Interviewer: A phenylalanine on a helix marks this site, beside a loop bearing a proline and another phenylalanine. The target is an acyl-CoA thioester hydrolase from Chitinophaga.

Its sequence is: MIIKEPEALYTVRFSDCDPFGHLNNASYINYFMNAREDHLAATYNMHLKDYAVKGVGWVVAQHQISYLKPALVAEKVHIFSRVLEFSNNHILVEMWMTDEAKKKVKAFLWSKFVHIDLKTGKKAEHDEALLNLLGSIRVEHNGIDTFDQRVGAVLQSF

The starting 66-residue minibinder is: GIEEVGKRQRKAFDKYLKEGITEEQAYDAFRKAYDKYKDDPDYYTVEGLEKQFAEWVKELKKALNQ

Predicted starting complex, target first:
């Protein structure tokens, strides 16, 4: 019953595009990061501000991104996310962007988030409630998949 | 160059929004200009971009008169 692949729809804004009307490569990351925050709030009732009040949060340690098709100004795009792996102190989130009709994949992203104590800047451990949530929403995979293999797998489903 | 055309695009966007064009109208106008020129062999040149920009402005003026 729990949703493992939350999604939302976004409009590509003029200010985020190059002069040819294509979404700037750097802007993809911002669209994905905003979407993950929205997915957490809407689907899991997880609000990053509540963790910040408790003195903890997450920082991005790494992104890997593949740009597959241009997203165009004014185009509506779906962004999906799911938890691929996690530990006591990190979460690997897999995300992709499609056209409005969900027929073409435009971009694919892995983001590694590291849990931190906001006061010290040192790694923090996920509490038990969060580990239980992560375990319930993590998607099954072969456990040996590379980024490129995961891109290929998602493209084949389209 | 391309950067200079980009600056003019930004100015045009701000100008027409201030004059009453909605973002949706500006976006629709841009897509019409894009669709007209996206397959031109010169599209990714300053000349191609100038043609697209001129067409976008033409569509913005048309929308403002509606």
């Amino acid at each position: 019953m729990i949703i493992k692949e939350p999604e939302a729809l976004y409009t590509v804004r003029f200010s985020d595009c190059d002069p040819f009307g294509h979404l700037n490569n750097a802007s993809y990351i911002n669209y994905f990061m905003n979407a993950r925050e929205d997915h957490l709030a809407a689907t899991y009732n997880m609000h990053l501000k509540d963790y910040a009040v408790k003195g903890v949060g997450w920082v991005v340690a790494q992104h890997q991104i593949s740009y597959l098709k241009p997203a165009l100004v004014a185009e509506k795009v779906h962004i999906f996310s799911r938890v691929l792996e996690f530990s006591n102190n990190h979460i690997l989130v897999e995300m992709w962007m499609t056209d409005e009709a969900k027929k073409k994949v435009k971009a694919f992203l892995w983001s590694k988030f590291v849990h931190i104590d906001l006061k010290t800047g040192k790694k923090a451990e996920h509490d038990e409630a969060l580990l239980n949530l992560l375990g319930s929403i993590r998607v099954e995979h072969n456990g040996i998949d590379t980024f490129d293999q995961r891109v290929g797998a998602v493209l084949q489903s389209f | 160059g391309i950067e200079e055309v980009g600056k003019r695009q930004r100015k045009a966007f701000d100008k027409y929004l201030k004059e009453g064009i909605t973002e949706e109208q500006a976006y629709d106008a841009f897509r019409k200009a894009y669709d007209k020129y996206k397959d031109d062999p010169d599209y990714y040149t300053v000349e191609g971009l100038e043609k697209q920009f001129a067409e976008w402005v033409k569509e913005l003026k048309k929308a403002l008169n509606q």

How should we read the comparisons?

Designer: Every structure and binding effect here is inferred by computation, not measured. Mutations alter the binder, and each design is compared with the template, the best design so far.

Interviewer: Is p.Phe30Ile + p.Leu49Trp an upgrade?

Designer: No, a predicted downgrade. Binder Phe30, on helix 2, rests against target Phe14, Phe20, Gly21 and Val73, while Leu49, on binder helix 3, meets target Pro19 and Phe20. The variant has no reliable placement, but isoleucine may leave a hollow while tryptophan crowds the loop.

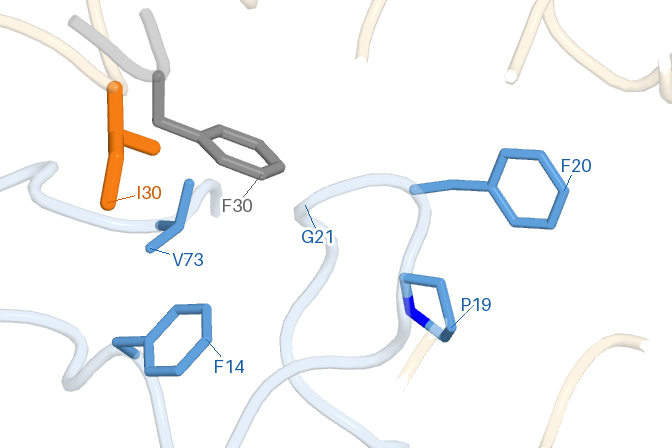
Binder p.Phe30Ile, old side chain gray and new orange, with target Phe14, Phe20 and Val73 in blue. Each close-up shows one of several predicted models, with close polar atoms joined by dashes; the text counts only contacts that most of the models share.

Interviewer: Is binding enhanced by p.Ile2Ser + p.Tyr43Thr?

Designer: No, it is predicted to diminish. Binder Ile2, on helix 1, covers target Pro19 and Phe20, and binder loop residue Tyr43 hydrogen-bonds to the latter's backbone. The new arrangement is uncertain, though small polar replacements probably cover these rings poorly.

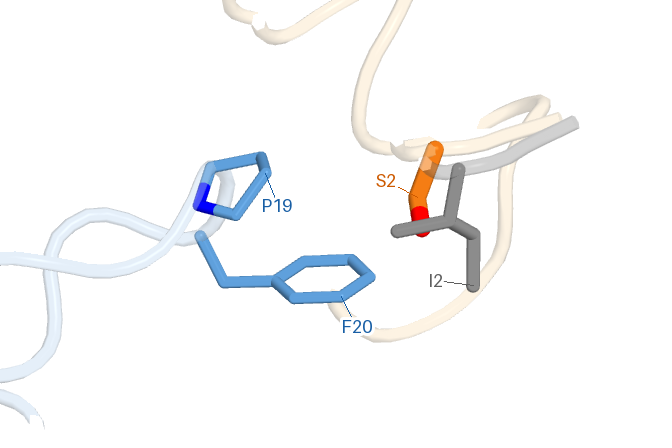
Binder p.Ile2Ser beside target Pro19 and Phe20.

Interviewer: What's p.Phe13Trp + p.Leu49Met likely to do to binding?

Designer: Likely diminish it. Binder Phe13, on helix 1, lies against target Phe14, and binder Leu49 against target Pro19 and Phe20. Both replacements stay hydrophobic, so shape may matter, but there is no dependable structure to confirm it.

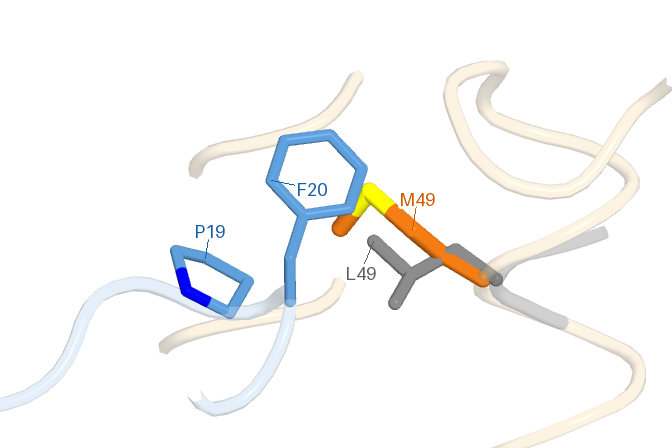
Binder p.Leu49Met beside target Pro19 and Phe20.

Interviewer: Is binding better after p.Tyr43Ile + p.Tyr44Thr, or not?

Designer: It's predicted to be worse. Both binder loop tyrosines touch target Phe20, and Tyr44 also reaches target His22. The variant's position is unresolved, but short, branched side chains presumably cannot replace those broad rings.

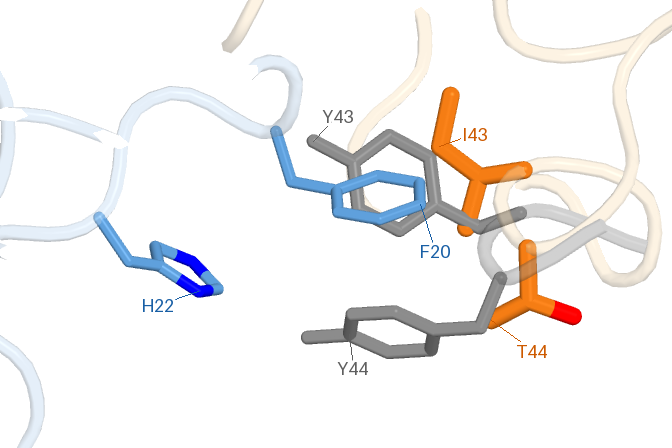
Binder p.Tyr43Ile + p.Tyr44Thr with target Phe20 and His22.

Interviewer: Does p.Leu49Gln + p.Leu60Ile retain, exceed or fall short of the template's binding?

Designer: It falls short in the prediction, with no trustworthy arrangement. Glutamine puts a polar amide where leucine meets target Pro19 and Phe20, a plausible cost. Binder Leu60 has no lasting target contact, though changing it could disturb helix 3.

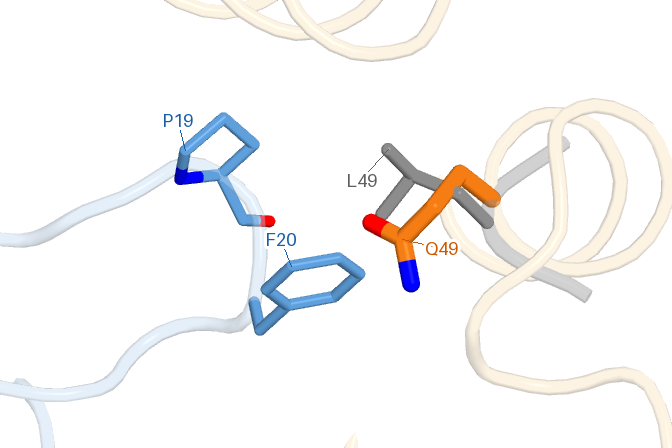
Binder p.Leu49Gln near target Pro19 and Phe20.

Interviewer: Pick the word for binding with p.Arg31Tyr + p.Gln52Gly: stronger or weaker?

Designer: Much weaker, as modelled. Binder Arg31 only brushes target Leu72, Val73 and Glu75, and binder Gln52 grazes target Pro19. Such faint contacts don't explain the drop, and the variant cannot be placed reliably. Glycine may loosen helix 3.

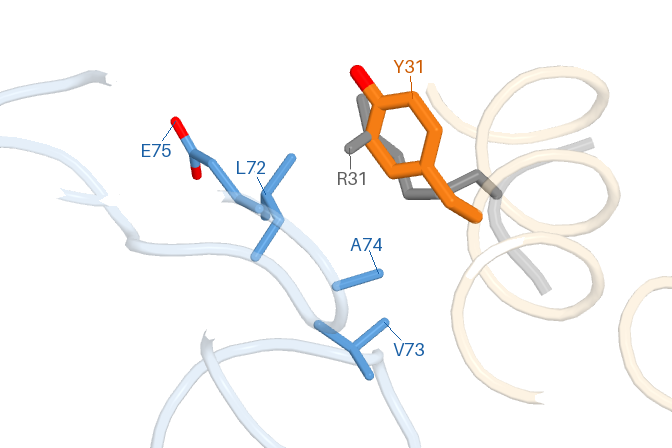
Binder p.Arg31Tyr with target Leu72, Val73 and Glu75.

Interviewer: Would p.Tyr27Pro + p.Arg31His be an upgrade?

Designer: No, a computed downgrade. Binder Tyr27 hydrogen-bonds to the backbone of target Phe14 and lies against Phe14, Val73 and Ala74. Proline cannot offer that bond and may kink helix 2, which also carries the new histidine. The resulting contacts are uncertain.

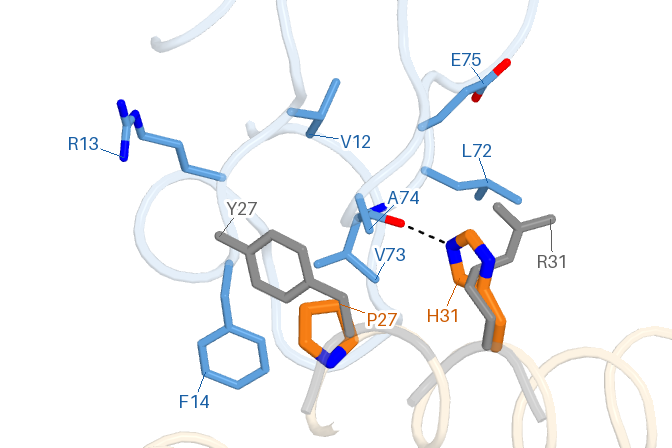
Binder p.Tyr27Pro + p.Arg31His with target Phe14, Val73 and Ala74.

Interviewer: Does p.Tyr34His + p.Tyr44Asp enhance binding?

Designer: No, predicted binding is diminished. Binder Tyr34, on helix 2, contacts target Leu72, and binder Tyr44 contacts target Phe20 and His22. Their replacements merely skim Phe20, and binder Tyr43 loses its hydrogen bond, suggesting that these tyrosines support one another.

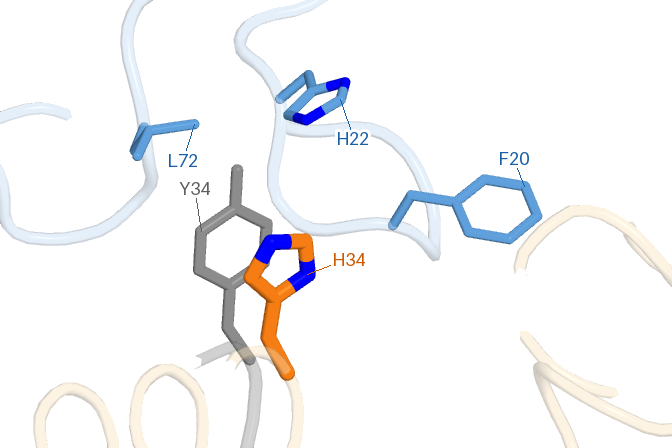
Binder p.Tyr34His among target Phe20, His22 and Leu72.

Interviewer: What is p.Lys7Ala + p.Tyr27Asp likely to do?

Designer: Likely enhance binding greatly, so this becomes the template. Binder Asp27 keeps the hydrogen bond to target Phe14's backbone and adds a salt bridge with target Arg13. Binder Arg31 gains a bond to target Val73's backbone, and binder Gln9 reaches target Phe14, although binder Phe30 leaves target Phe20. Position 7 has no steady contact either way, so the charge pairing is the likelier cause, though it isn't isolated.

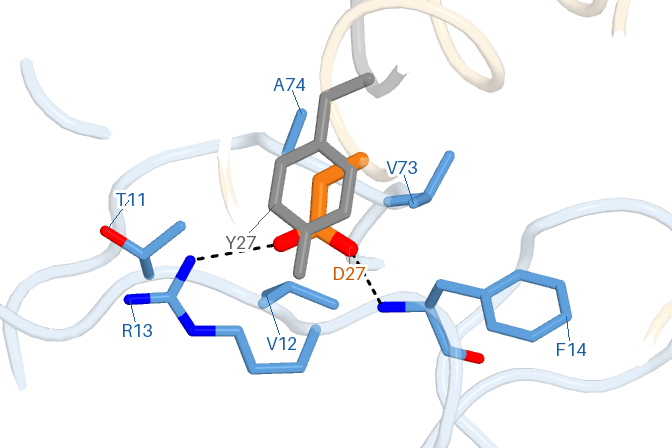
Binder p.Tyr27Asp with target Arg13, Phe14 and Ala74.

Interviewer: Is binding better after p.Arg10Phe + p.Phe30Tyr?

Designer: No, it's predicted to be far worse. Binder position 10 trades a hydrogen bond to target Ser15's backbone for packing against Phe14 and Ser15. Binder Tyr30 keeps the ring contacts and adds bonds to the backbone of target Pro19 and Gly21. These may not repay the cost of stripping water from its hydroxyl.

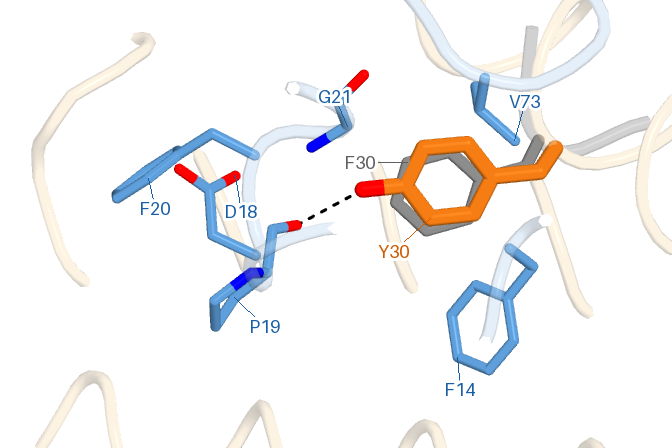
Binder p.Phe30Tyr with target Phe14, Pro19 and Gly21.

Interviewer: Does p.Asp27Tyr + p.Gln52Phe match, exceed or fall short of the template?

Designer: It falls far short, as computed. Binder Tyr27 keeps the backbone bond but cannot form aspartate's salt bridge, and binder Arg31 loses its bond to target Val73. Binder Glu23 pairs with target Arg13 instead, apparently without compensating. Position 52 still hardly reaches target Pro19.

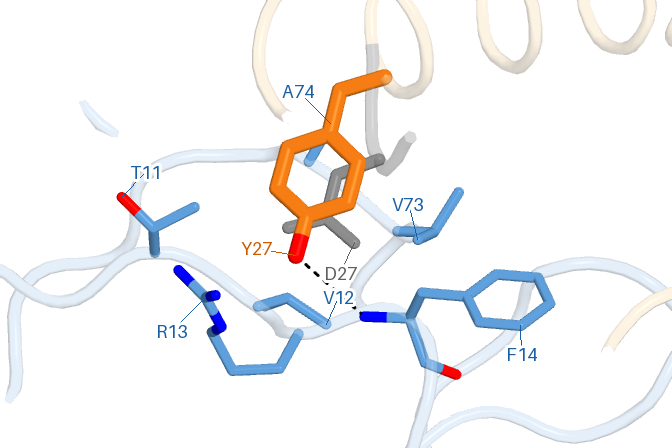
Binder p.Asp27Tyr near target Arg13, Phe14 and Val73.

Interviewer: Stronger or weaker with p.Phe13Ile + p.Phe30Tyr?

Designer: Much weaker, by prediction. Binder Ile13 still meets target Phe14, and binder Tyr30 adds backbone bonds to target Pro19, Phe20 and Gly21, while binder Arg31 loses its packing against target Val73. Either the buried hydroxyl or the missing ring at 13 could be responsible.

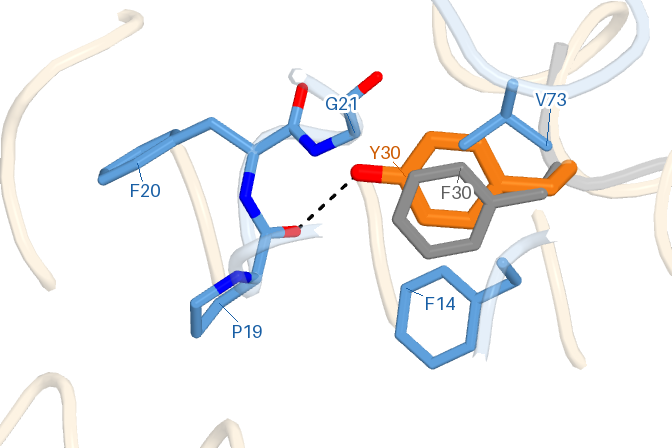
Binder p.Phe30Tyr beside target Pro19, Phe20 and Gly21.

Interviewer: Is p.Ile2Tyr + p.Arg31Ser an upgrade?

Designer: No, a large predicted downgrade. In this template, binder Arg31 lies along target Leu72, Val73 and Ala74, bonding to Val73's backbone. Serine is probably too short for that, and tyrosine may fit target Pro19 and Phe20 less neatly than isoleucine. No convincing complex emerges.

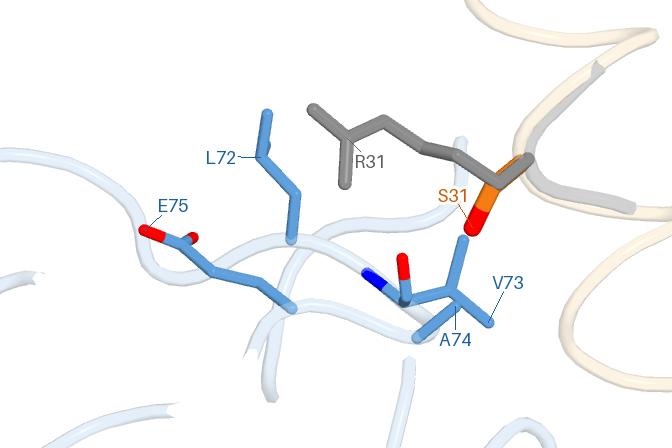
Binder p.Arg31Ser, overlaid on the template's pose, with target Leu72, Val73 and Ala74.

Interviewer: Is binding enhanced by p.Tyr37His + p.Trp56Phe?

Designer: Yes, enhanced in the prediction, and both mutations join the template. Binder Phe56 touches target Phe14 as tryptophan does, and binder Gln52 gains a hydrogen bond to target Pro19's backbone. The smaller ring may let helix 3 settle closer. Position 37 makes no steady contact before or after, but could help indirectly.

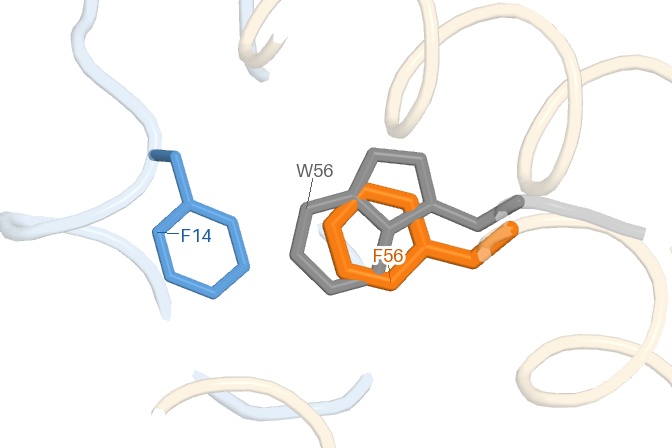
Binder p.Trp56Phe beside target Phe14.

Interviewer: What's the likely effect of p.Phe30His + p.Tyr34Arg?

Designer: Likely diminished binding. Binder His30 bonds to target Pro19's backbone but leaves Gly21. Binder Arg34 gives up target His22 and bonds to Val73's backbone, while binder Arg31 loses its own bond there. Polar replacements seem to reshuffle bonds at the expense of packing.

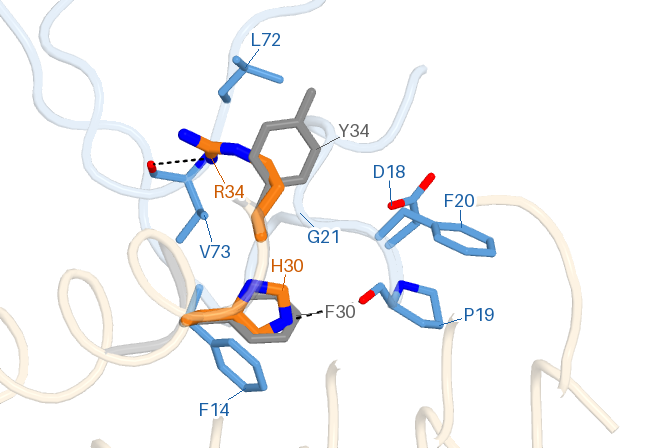
Binder p.Phe30His + p.Tyr34Arg with target Pro19, Gly21 and Val73.

Interviewer: Is binding better with p.Tyr34His + p.Gln52Ile, or not?

Designer: It's expected to be worse. Binder His34 keeps target Leu72 and bonds to Phe20's backbone, but both it and binder Tyr44 lose target His22. Isoleucine lacks the amide that links binder Gln52 to target Pro19. Either loss could matter.

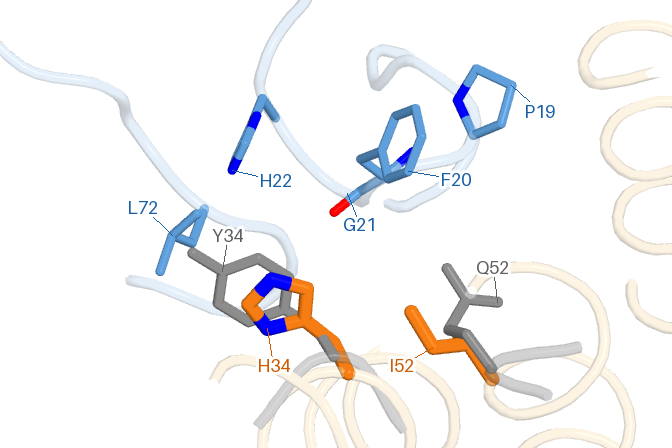
Binder p.Tyr34His + p.Gln52Ile with target Pro19, Phe20, His22 and Leu72.

Interviewer: Does p.Arg8Glu + p.Asp27Tyr retain, exceed or fall short of the template's binding?

Designer: It is predicted to fall far short. Binder Tyr27 hydrogen-bonds to target Arg13, but the salt bridge and the bond to target Phe14 disappear. Binder Gln9 also loses packing, while position 8 stays without steady contact. A neutral hydroxyl appears a poor substitute for the charge.

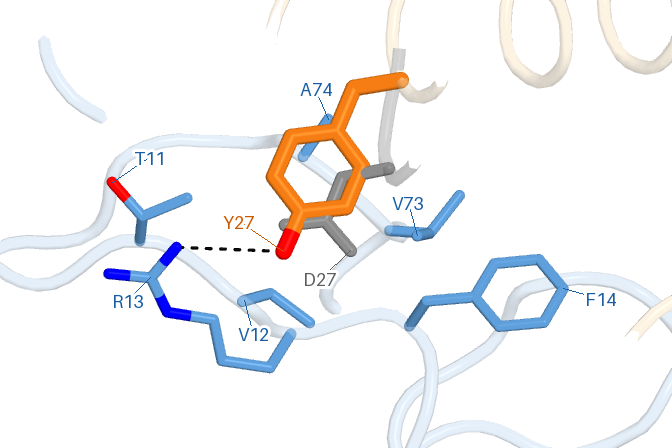
Binder p.Asp27Tyr with target Arg13, Phe14 and Ala74.

Interviewer: Which design is best overall?

Designer: The one carrying p.Lys7Ala + p.Tyr27Asp + p.Tyr37His + p.Trp56Phe. It is predicted to bind far better than the start, with a confidently modelled interface.

Its sequence is: GIEEVGARQRKAFDKYLKEGITEEQADDAFRKAYDKHKDDPDYYTVEGLEKQFAEFVKELKKALNQ

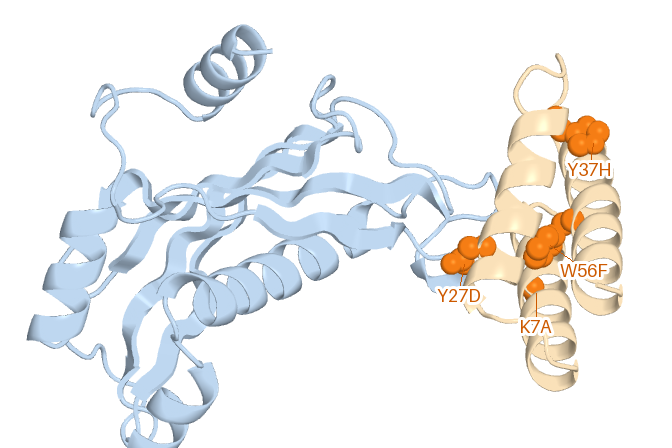
The final complex, target pale blue and binder pale orange, with side chains that differ from the start as orange spheres.

Interviewer: What does this target want from a binder?

Designer: The predictions favor hydrophobic cover for its two phenylalanines. Binder Phe13, Phe30 and Phe56 surround target Phe14, while binder Ile2, Leu49, Tyr43 and Tyr44 enclose the target loop around Phe20. They also favor well-placed polar groups: aspartate at binder position 27 for target Arg13, arginine at 31 for target Val73's backbone, tyrosine at 34 for target His22, and glutamines at 9 and 52 for target Pro19's backbone.

Because the mutations come in pairs, individual preferences remain inferences. Still, the predictions argue against polar rings at binder position 30, shortening the loop tyrosines, replacing Leu49 or Arg31, and giving up the charge at 27. Extra hydrogen bonds alone do not ensure better predicted binding.